Student: The target is bacterial ribosome-binding factor A: MFRYKRSERVQELLLEELSKMVQHELKDPRIGFVTLTRIDLTDNLKHARVFVSIMGTDQVREESLKGLNSAKGFLRSQLGKRLYLKAIPELDFKLDASGDQVDRITQLLRQIHKDDDE

The starting nanobody, numbered sequentially, is: EVQLVESGGGLVQAGGSLRLFCAASGFPVSRANFAWLRQAPGKRREWVAMILVSGSINYADSVKDRFTISRDNAKNTVSLQMNSLKPEDTAIYFCAARIVIPTDDVPATEHWGQGTQVTVSS

Predicted complex (target, then binder):
Amino acid sequence: MFRYKRSERVQELLLEELSKMVQHELKDPRIGFVTLTRIDLTDNLKHARVFVSIMGTDQVREESLKGLNSAKGFLRSQLGKRLYLKAIPELDFKLDASGDQVDRITQLLRQIHKDDDE
Amino acid sequence: EVQLVESGGGLVQAGGSLRLFCAASGFPVSRANFAWLRQAPGKRREWVAMILVSGSINYADSVKDRFTISRDNAKNTVSLQMNSLKPEDTAIYFCAARIVIPTDDVPATEHWGQGTQVTVSS
Repeated sequence: MFRYKRSERVQELLLEELSKMVQHELKDPRIGFVTLTRIDLTDNLKHARVFVSIMGTDQVREESLKGLNSAKGFLRSQLGKRLYLKAIPELDFKLDASGDQVDRITQLLRQIHKDDDE
Repeated sequence: EVQLVESGGGLVQAGGSLRLFCAASGFPVSRANFAWLRQAPGKRREWVAMILVSGSINYADSVKDRFTISRDNAKNTVSLQMNSLKPEDTAIYFCAARIVIPTDDVPATEHWGQGTQVTVSS
């Protein structure tokens, strides 16, 4: 029995593509220095909580979350074009209170990819 | 082509001062949020100071009142004045920018410099 759920595979794809778009394509000046840390996707694949780590004070983090959440429609539209999924989940950006520092946060995602590929 | 180049690092005795510079090319510094980060040996990278396009300035608690970030639009640089340096300030210091007010054909992207070493001896 594999431990790999369909939701976990979709989480992996979403995390990778959303991280690229947040870093390279969003133009909202409220968005500071943001790293996506994890995604919690519901088993029915309809809703995703996207956890982020944001550098700075609480005010900087709040403004960055406002910018990210205002971009949800754009991000979903782009994910639909890039991932070829039947349905793209609704996105909700949440602060990941567990970390303050920029880091190789995608190491969890790479560990999942390594198990699949290797 | 967007580039960030840090300079001004070096060896200094505790209690001393250094000024770091981040020279930006390919975009005006007035269009980006800037941060200084540092990474000490064996430690995670941490943010130190930031200056937003709004002019808002923020510091990590560990450096507040000792470090000052500033922006020079004419020279297209961001700097970090570091006073009252302590051995625990020893680290590689990185400049990072997120371009948040793009104009034609300039994407909103994050960029990082190569880092500059700061060593504070007892």

All structures and outcomes here come from computation, not experiment.

The first mutant puts tryptophan in place of the binder's Ala35, valine in place of Met50 and asparagine in place of Thr109. On the target, the alanine touches Phe33, the methionine Met55, Gly56 and Val60, and the threonine His24. What happens?

Tutor: It comes out far behind in the prediction, with no reliable placement on the target. Tryptophan may crowd Phe33, but the three effects cannot be separated.

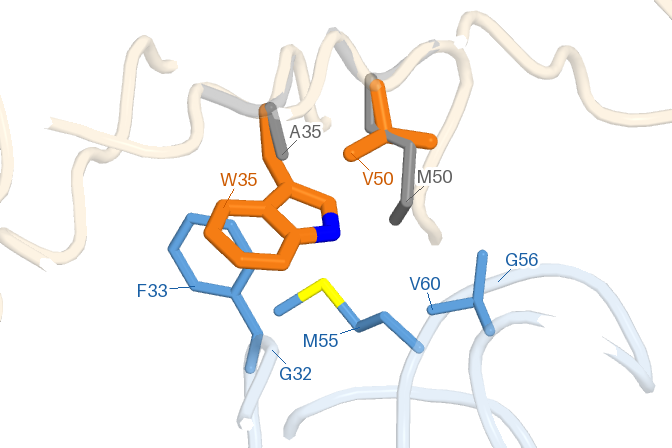
Tryptophan in place of Ala35 and valine in place of Met50 are overlaid near target Phe33 and Met55, with old side chains gray, new ones orange and target residues blue. Each close-up shows one of several predicted models, with close polar atoms joined by dashes; the text goes by what most predictions agree on, which may be fewer bonds.

Student: What about isoleucine in place of Asn58, which rests on target Thr57?

Tutor: That is a predicted loss, and the binding geometry becomes uncertain. This CDR2 position may prefer a polar group beside the threonine.

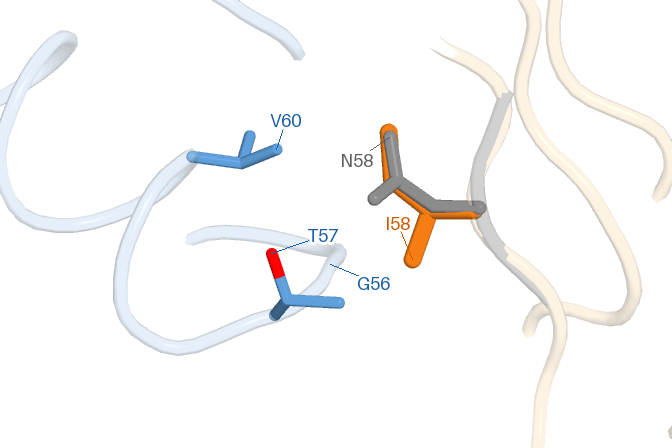
Isoleucine in place of Asn58 is overlaid near target Gly56, Thr57 and Val60.

Student: And asparagine in place of Glu110, which touches target Phe33 from CDR3?

Tutor: The modelled interface improves, making this the current lead. Asn110 hydrogen-bonds to target Gln23 and contacts target Leu109, while binder Arg45 and Trp112 reach target Thr106. A neutral amide probably suits these partly hydrophobic surroundings better than a charge.

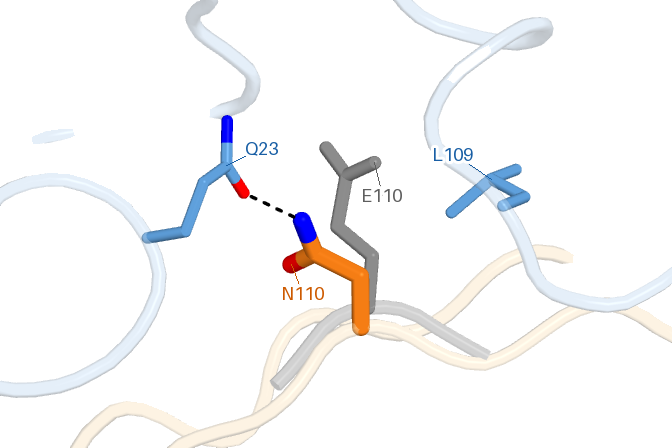
Asparagine in place of Glu110 is overlaid beside target Gln23 and Leu109.

Student: In CDR1, Asn33 hydrogen-bonds to the target's Ile31 backbone and touches its Phe33. How does tyrosine in place of Asn33 fare?

Tutor: It is inferior by the score. Tyrosine bonds to the target's Pro29 backbone instead and lies against Ile31 and Gly32, while binder Val53, Asn58 and Val100 lose some packing. The longer side chain may displace its neighbors.

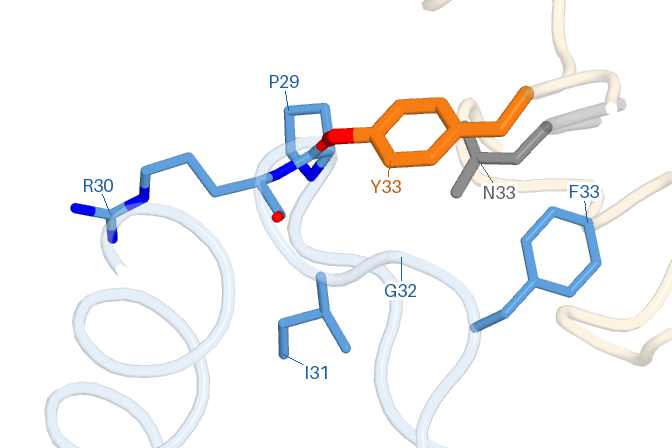
Tyrosine in place of Asn33 appears with target Pro29 through Phe33.

Student: What does serine in place of Met50 do, where methionine covers target Met55, Gly56 and Val60?

Tutor: It brings a large predicted loss, and no dependable complex emerges. Serine is probably too short and polar to cover that hydrophobic patch.

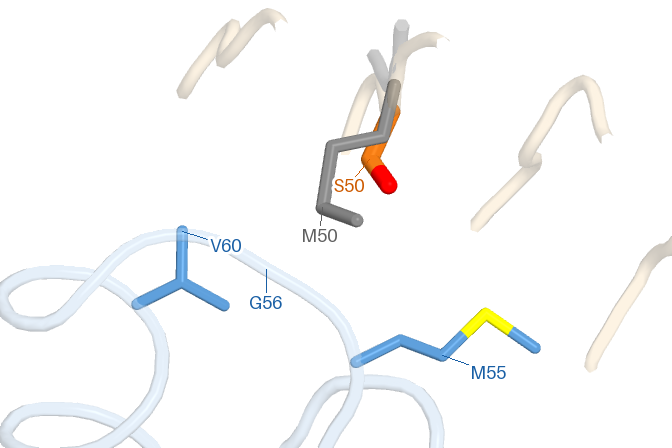
Serine in place of Met50 is shown with target Met55, Gly56 and Val60.

Student: Next come histidine in place of Asn58, glycine in place of Ile101 and glycine in place of Thr109. The asparagine now touches target Val60, the isoleucine has no consistent partner, and the threonine meets target His24.

Tutor: This mutant comes out ahead in the prediction, and all three replacements join the current lead. His58 hydrogen-bonds to target Thr57 and lies against it, Gln59 and Val60. Binder Arg45 picks up target Val102, while the glycines only graze the target around His24. A ring that both packs and bonds is a plausible explanation, but no replacement is isolated.

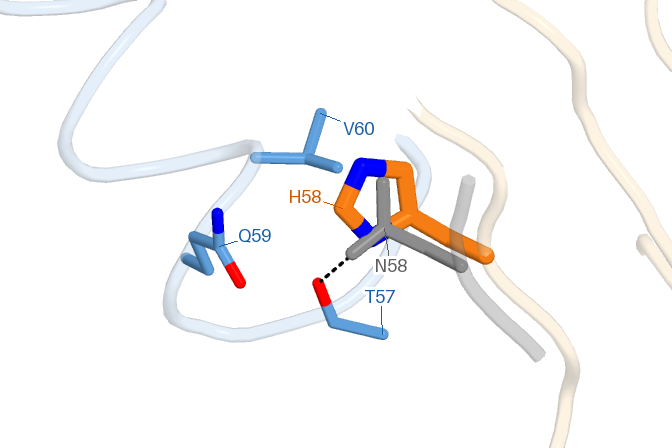
Histidine in place of Asn58 appears with target Thr57, Gln59 and Val60.

Student: Consider tyrosine in place of Ala96, tryptophan in place of Arg98 and arginine in place of Gly101, all in CDR3. Arg98 bonds to the target backbone at Val22 and Ile31 and rests on Phe33. The alanine skims target Phe33 and Leu109, and the glycine His24, Leu26 and Lys27.

Tutor: The modelled interface deteriorates, and the binder moves. Both new rings contact target Phe33 and nearby residues, but the backbone bonds from position 98 vanish, and Arg101 finds no stable partner. The added packing may not repay the lost bonds.

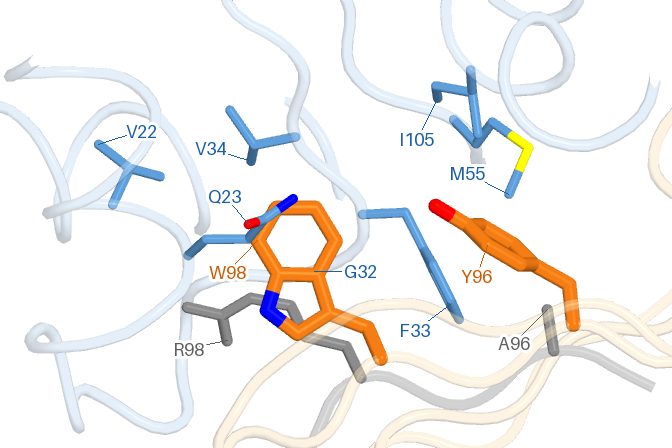
Tryptophan in place of Arg98 and tyrosine in place of Ala96 appear with target Val22, Phe33, Met55 and Ile105.

Student: How about isoleucine in place of Val53, leucine in place of His58 and leucine in place of Gly109? On the target, the valine meets Pro29, the histidine Thr57, Gln59 and Val60, and the glycine brushes Gln23 and His24.

Tutor: That is far inferior by the score. The binder shifts and CDR3 gains backbone hydrogen bonds, yet Leu58 keeps only packing against target Thr57. Binder Asn33 and Met50 also lose contacts, and Arg44 loses its salt bridge to target Asp103. Removing histidine's polar ring may contribute, though the replacements are confounded.

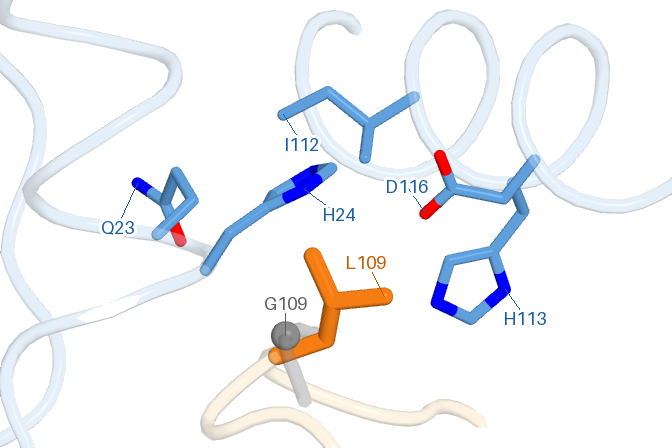
Leucine in place of Gly109 is shown with target Gln23 and His24.

Student: Take tyrosine in place of Ala35, tryptophan in place of Arg98 and threonine in place of Ala108. Ala35 and Arg98 touch target Phe33, the arginine also holds the target backbone, and Ala108 makes a backbone hydrogen bond to target His24.

Tutor: The predicted loss is large, with no trustworthy arrangement to inspect. Two bulky rings may leave too little room for Phe33.

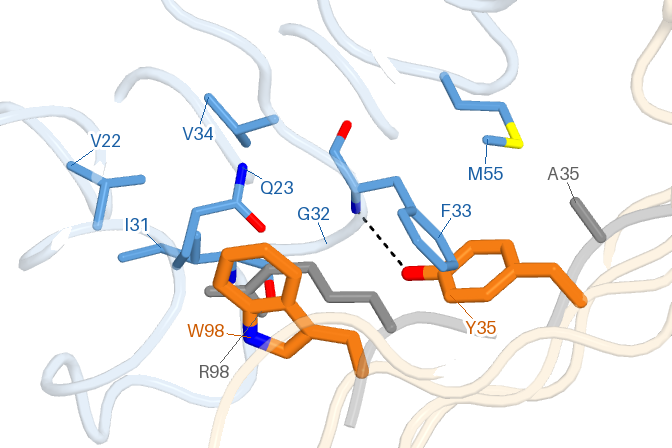
Tryptophan in place of Arg98 and tyrosine in place of Ala35 appear with target Val22, Phe33 and Met55.

Student: And glutamine in place of Pro102, which grazes target His24 and Lys27?

Tutor: The prediction is about level, so proline stays. Glutamine only brushes Lys27, suggesting that this CDR3 position contributes little.

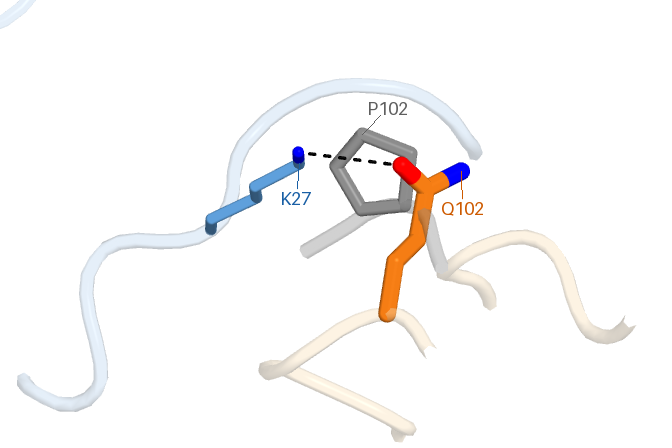
Glutamine in place of Pro102 is overlaid near target Lys27.

Student: In CDR2, Leu52 scarcely reaches target Val60. What about isoleucine in place of Leu52?

Tutor: The two roughly tie by the score, and the current lead stands. Isoleucine skims target Pro29 and Gly32, apparently trading one faint contact for another.

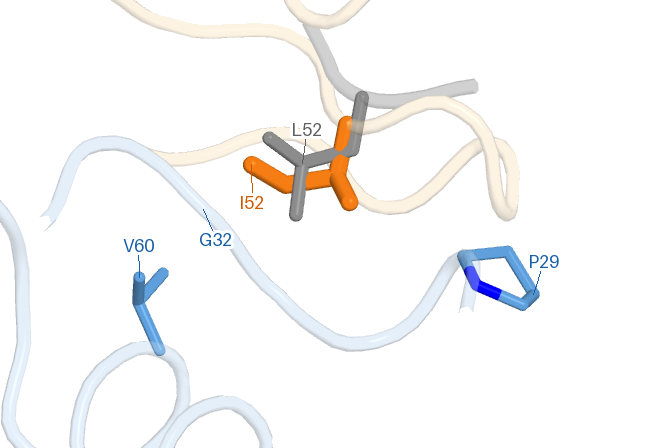
Isoleucine in place of Leu52 appears with target Pro29, Gly32 and Val60.

Student: What follows from lysine in place of Ala35, against target Phe33?

Tutor: The modelled interface deteriorates sharply. Lysine reaches target Phe33 and Met55, but the binder shifts, losing an Arg44 salt bridge and packing by Arg45 and Asn110. A long, charged side chain probably fits this hydrophobic spot poorly.

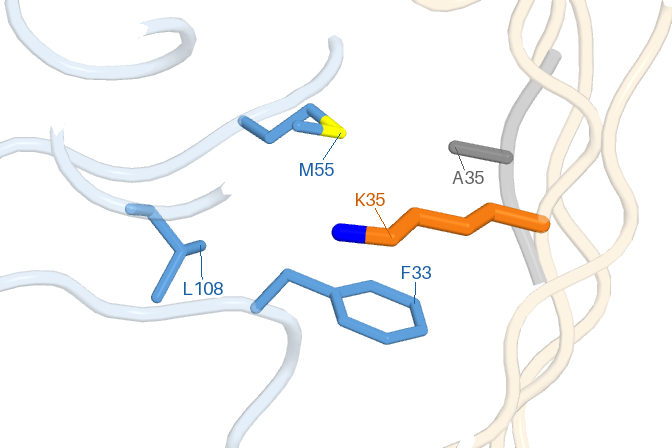
Lysine in place of Ala35 is shown with target Phe33, Met55 and Leu108.

Student: Now glutamine in place of Arg98, tyrosine in place of Gly101 and alanine in place of Gly109. The arginine holds the target's backbone and Phe33, while the glycines make glancing contact around its His24.

Tutor: There is no clear predicted change, and none is kept. Gln98 bonds to the target's Gly32 backbone and still touches Phe33, Tyr101 rests on target Lys27, and Ala109 grazes His24. Glutamine may preserve arginine's role, although the other replacements could mask a cost.

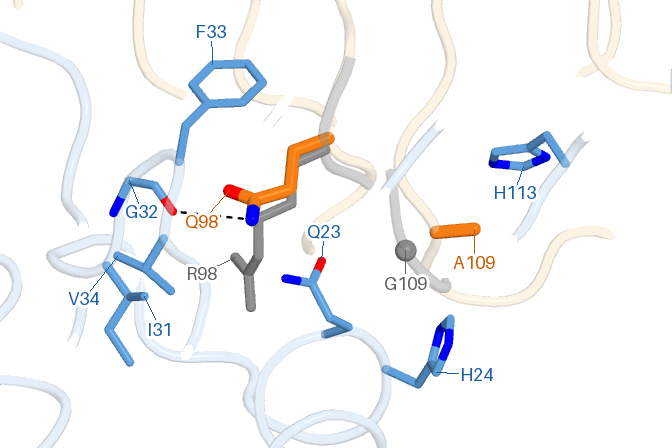
Glutamine in place of Arg98 and alanine in place of Gly109 appear with target His24, Gly32 and Phe33.

Student: What about phenylalanine in place of Leu52, with leucine's faint contact to target Val60?

Tutor: It is superior by the score and becomes the current lead. The ring lies against target Gly32 and Val60, probably filling space that leucine and isoleucine leave open. The binder resettles, with Asn33 and Val100 gaining contact with target Pro29, and Arg98 packing against target Ile31. In exchange, Asn33 leaves target Phe33, Arg44 loses its salt bridge to target Asp103, and Arg45 leaves target Val102.

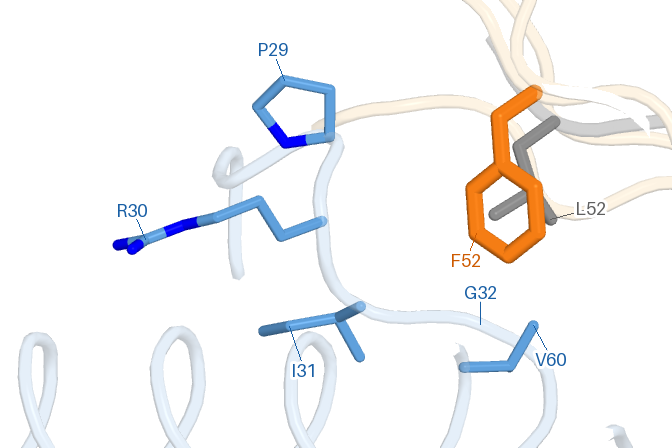
Phenylalanine in place of Leu52 is shown with target Pro29, Gly32 and Val60.

Student: And lysine in place of Ala108, which now just brushes target His24?

Tutor: The prediction hardly moves, so alanine remains. Lysine lies along target His24 and Lys27, where like charge may offset the extra packing.

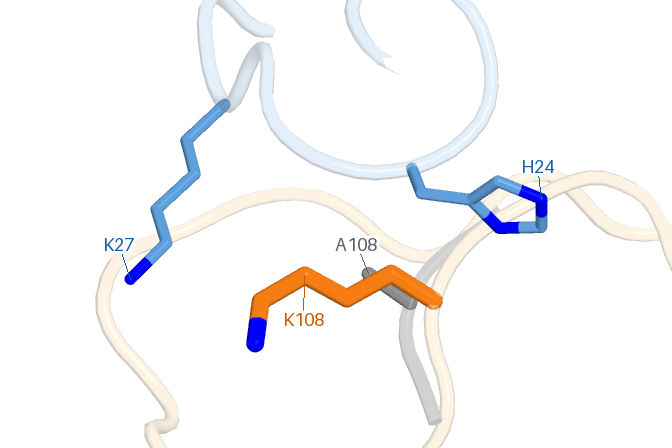
Lysine in place of Ala108 appears with target His24 and Lys27.

Student: Another mutant has serine in place of Met50, threonine in place of Phe52 and leucine in place of Ala108. On the target, the methionine covers Met55, Gly56 and Val60, the phenylalanine Gly32 and Val60, and the alanine skims His24.

Tutor: It falls far behind in the prediction, without a credible binding position. Serine at 50 causes a large loss alone and may suffice to explain this.

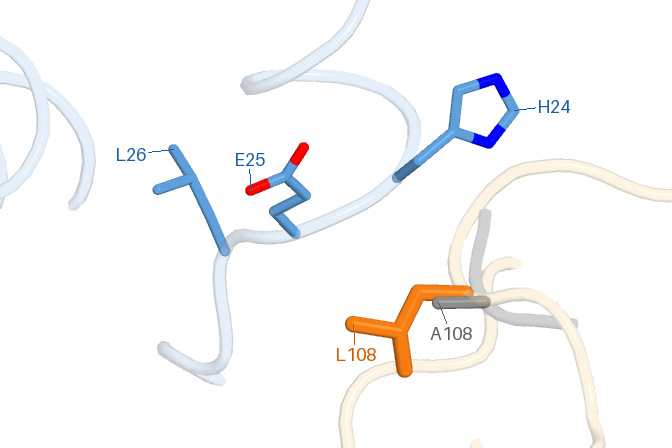
Leucine in place of Ala108 is overlaid near target His24, Glu25 and Leu26.

Student: Asn110 hydrogen-bonds to target Gln23. How does serine in place of Asn110 compare?

Tutor: It is about even by the score, and asparagine stays. Serine gives up that bond and touches target Leu109, so the bond appears dispensable.

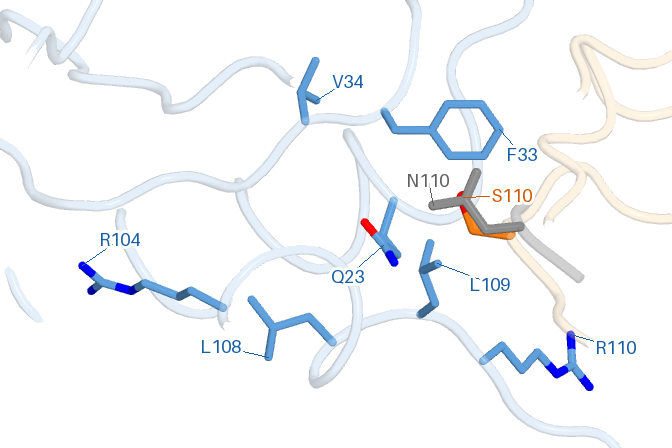
Serine in place of Asn110 is shown with target Gln23, Phe33 and Leu109.

Student: What about leucine in place of Gly101, which lightly touches target Lys27?

Tutor: Neither gain nor loss is predicted, so glycine is retained. Leucine also just grazes Lys27. Elsewhere, binder Arg44 regains its salt bridge to target Asp103 while binder Arg45 approaches the like-charged target Arg110, effects that may cancel.

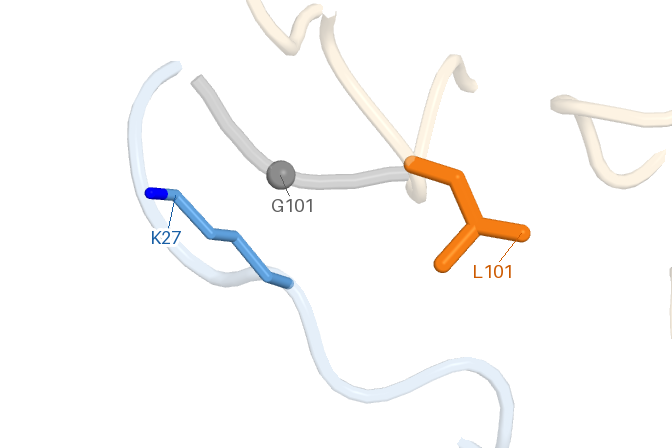
Leucine in place of Gly101 is overlaid near target Lys27.

Student: Which design ranks highest overall?

Tutor: The one carrying Phe52, His58, Gly101, Gly109 and Asn110, far ahead of the start and with a confidently predicted interface: EVQLVESGGGLVQAGGSLRLFCAASGFPVSRANFAWLRQAPGKRREWVAMIFVSGSIHYADSVKDRFTISRDNAKNTVSLQMNSLKPEDTAIYFCAARIVGPTDDVPAGNHWGQGTQVTVSS

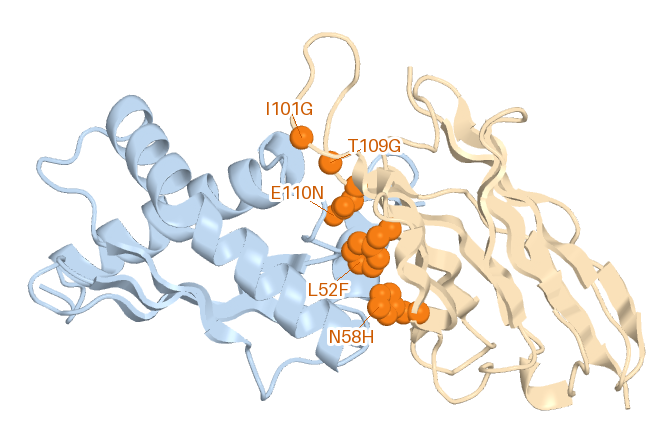
The whole complex shows the target in pale blue, the binder in pale orange and side chains differing from the start as orange spheres.

Student: So what does this target want from a binder?

Tutor: The predictions favor hydrophobic cover for the target's Met55 to Val60 stretch, supplied by binder Leu37, Trp47, Met50 and an aromatic ring at 52, with a polar residue such as histidine at 58. Around target Phe33, they favor small alanines at binder positions 35 and 96, plus side chains that hydrogen-bond to the target backbone, such as Asn33 and Arg98. A small, neutral polar residue suits binder position 110. Binder Val100 rests on the target's Lys27 to Pro29 loop, and framework Arg44, Arg45 and Trp112 meet its C-terminal helix. Binder positions 101, 102 and 108 tolerate some variety. The predictions argue against bulk or charge at 35, shrinking Met50, tyrosine at 33 and branched hydrophobic residues at 58, and less certainly against tryptophan at 98, which appears only in combinations.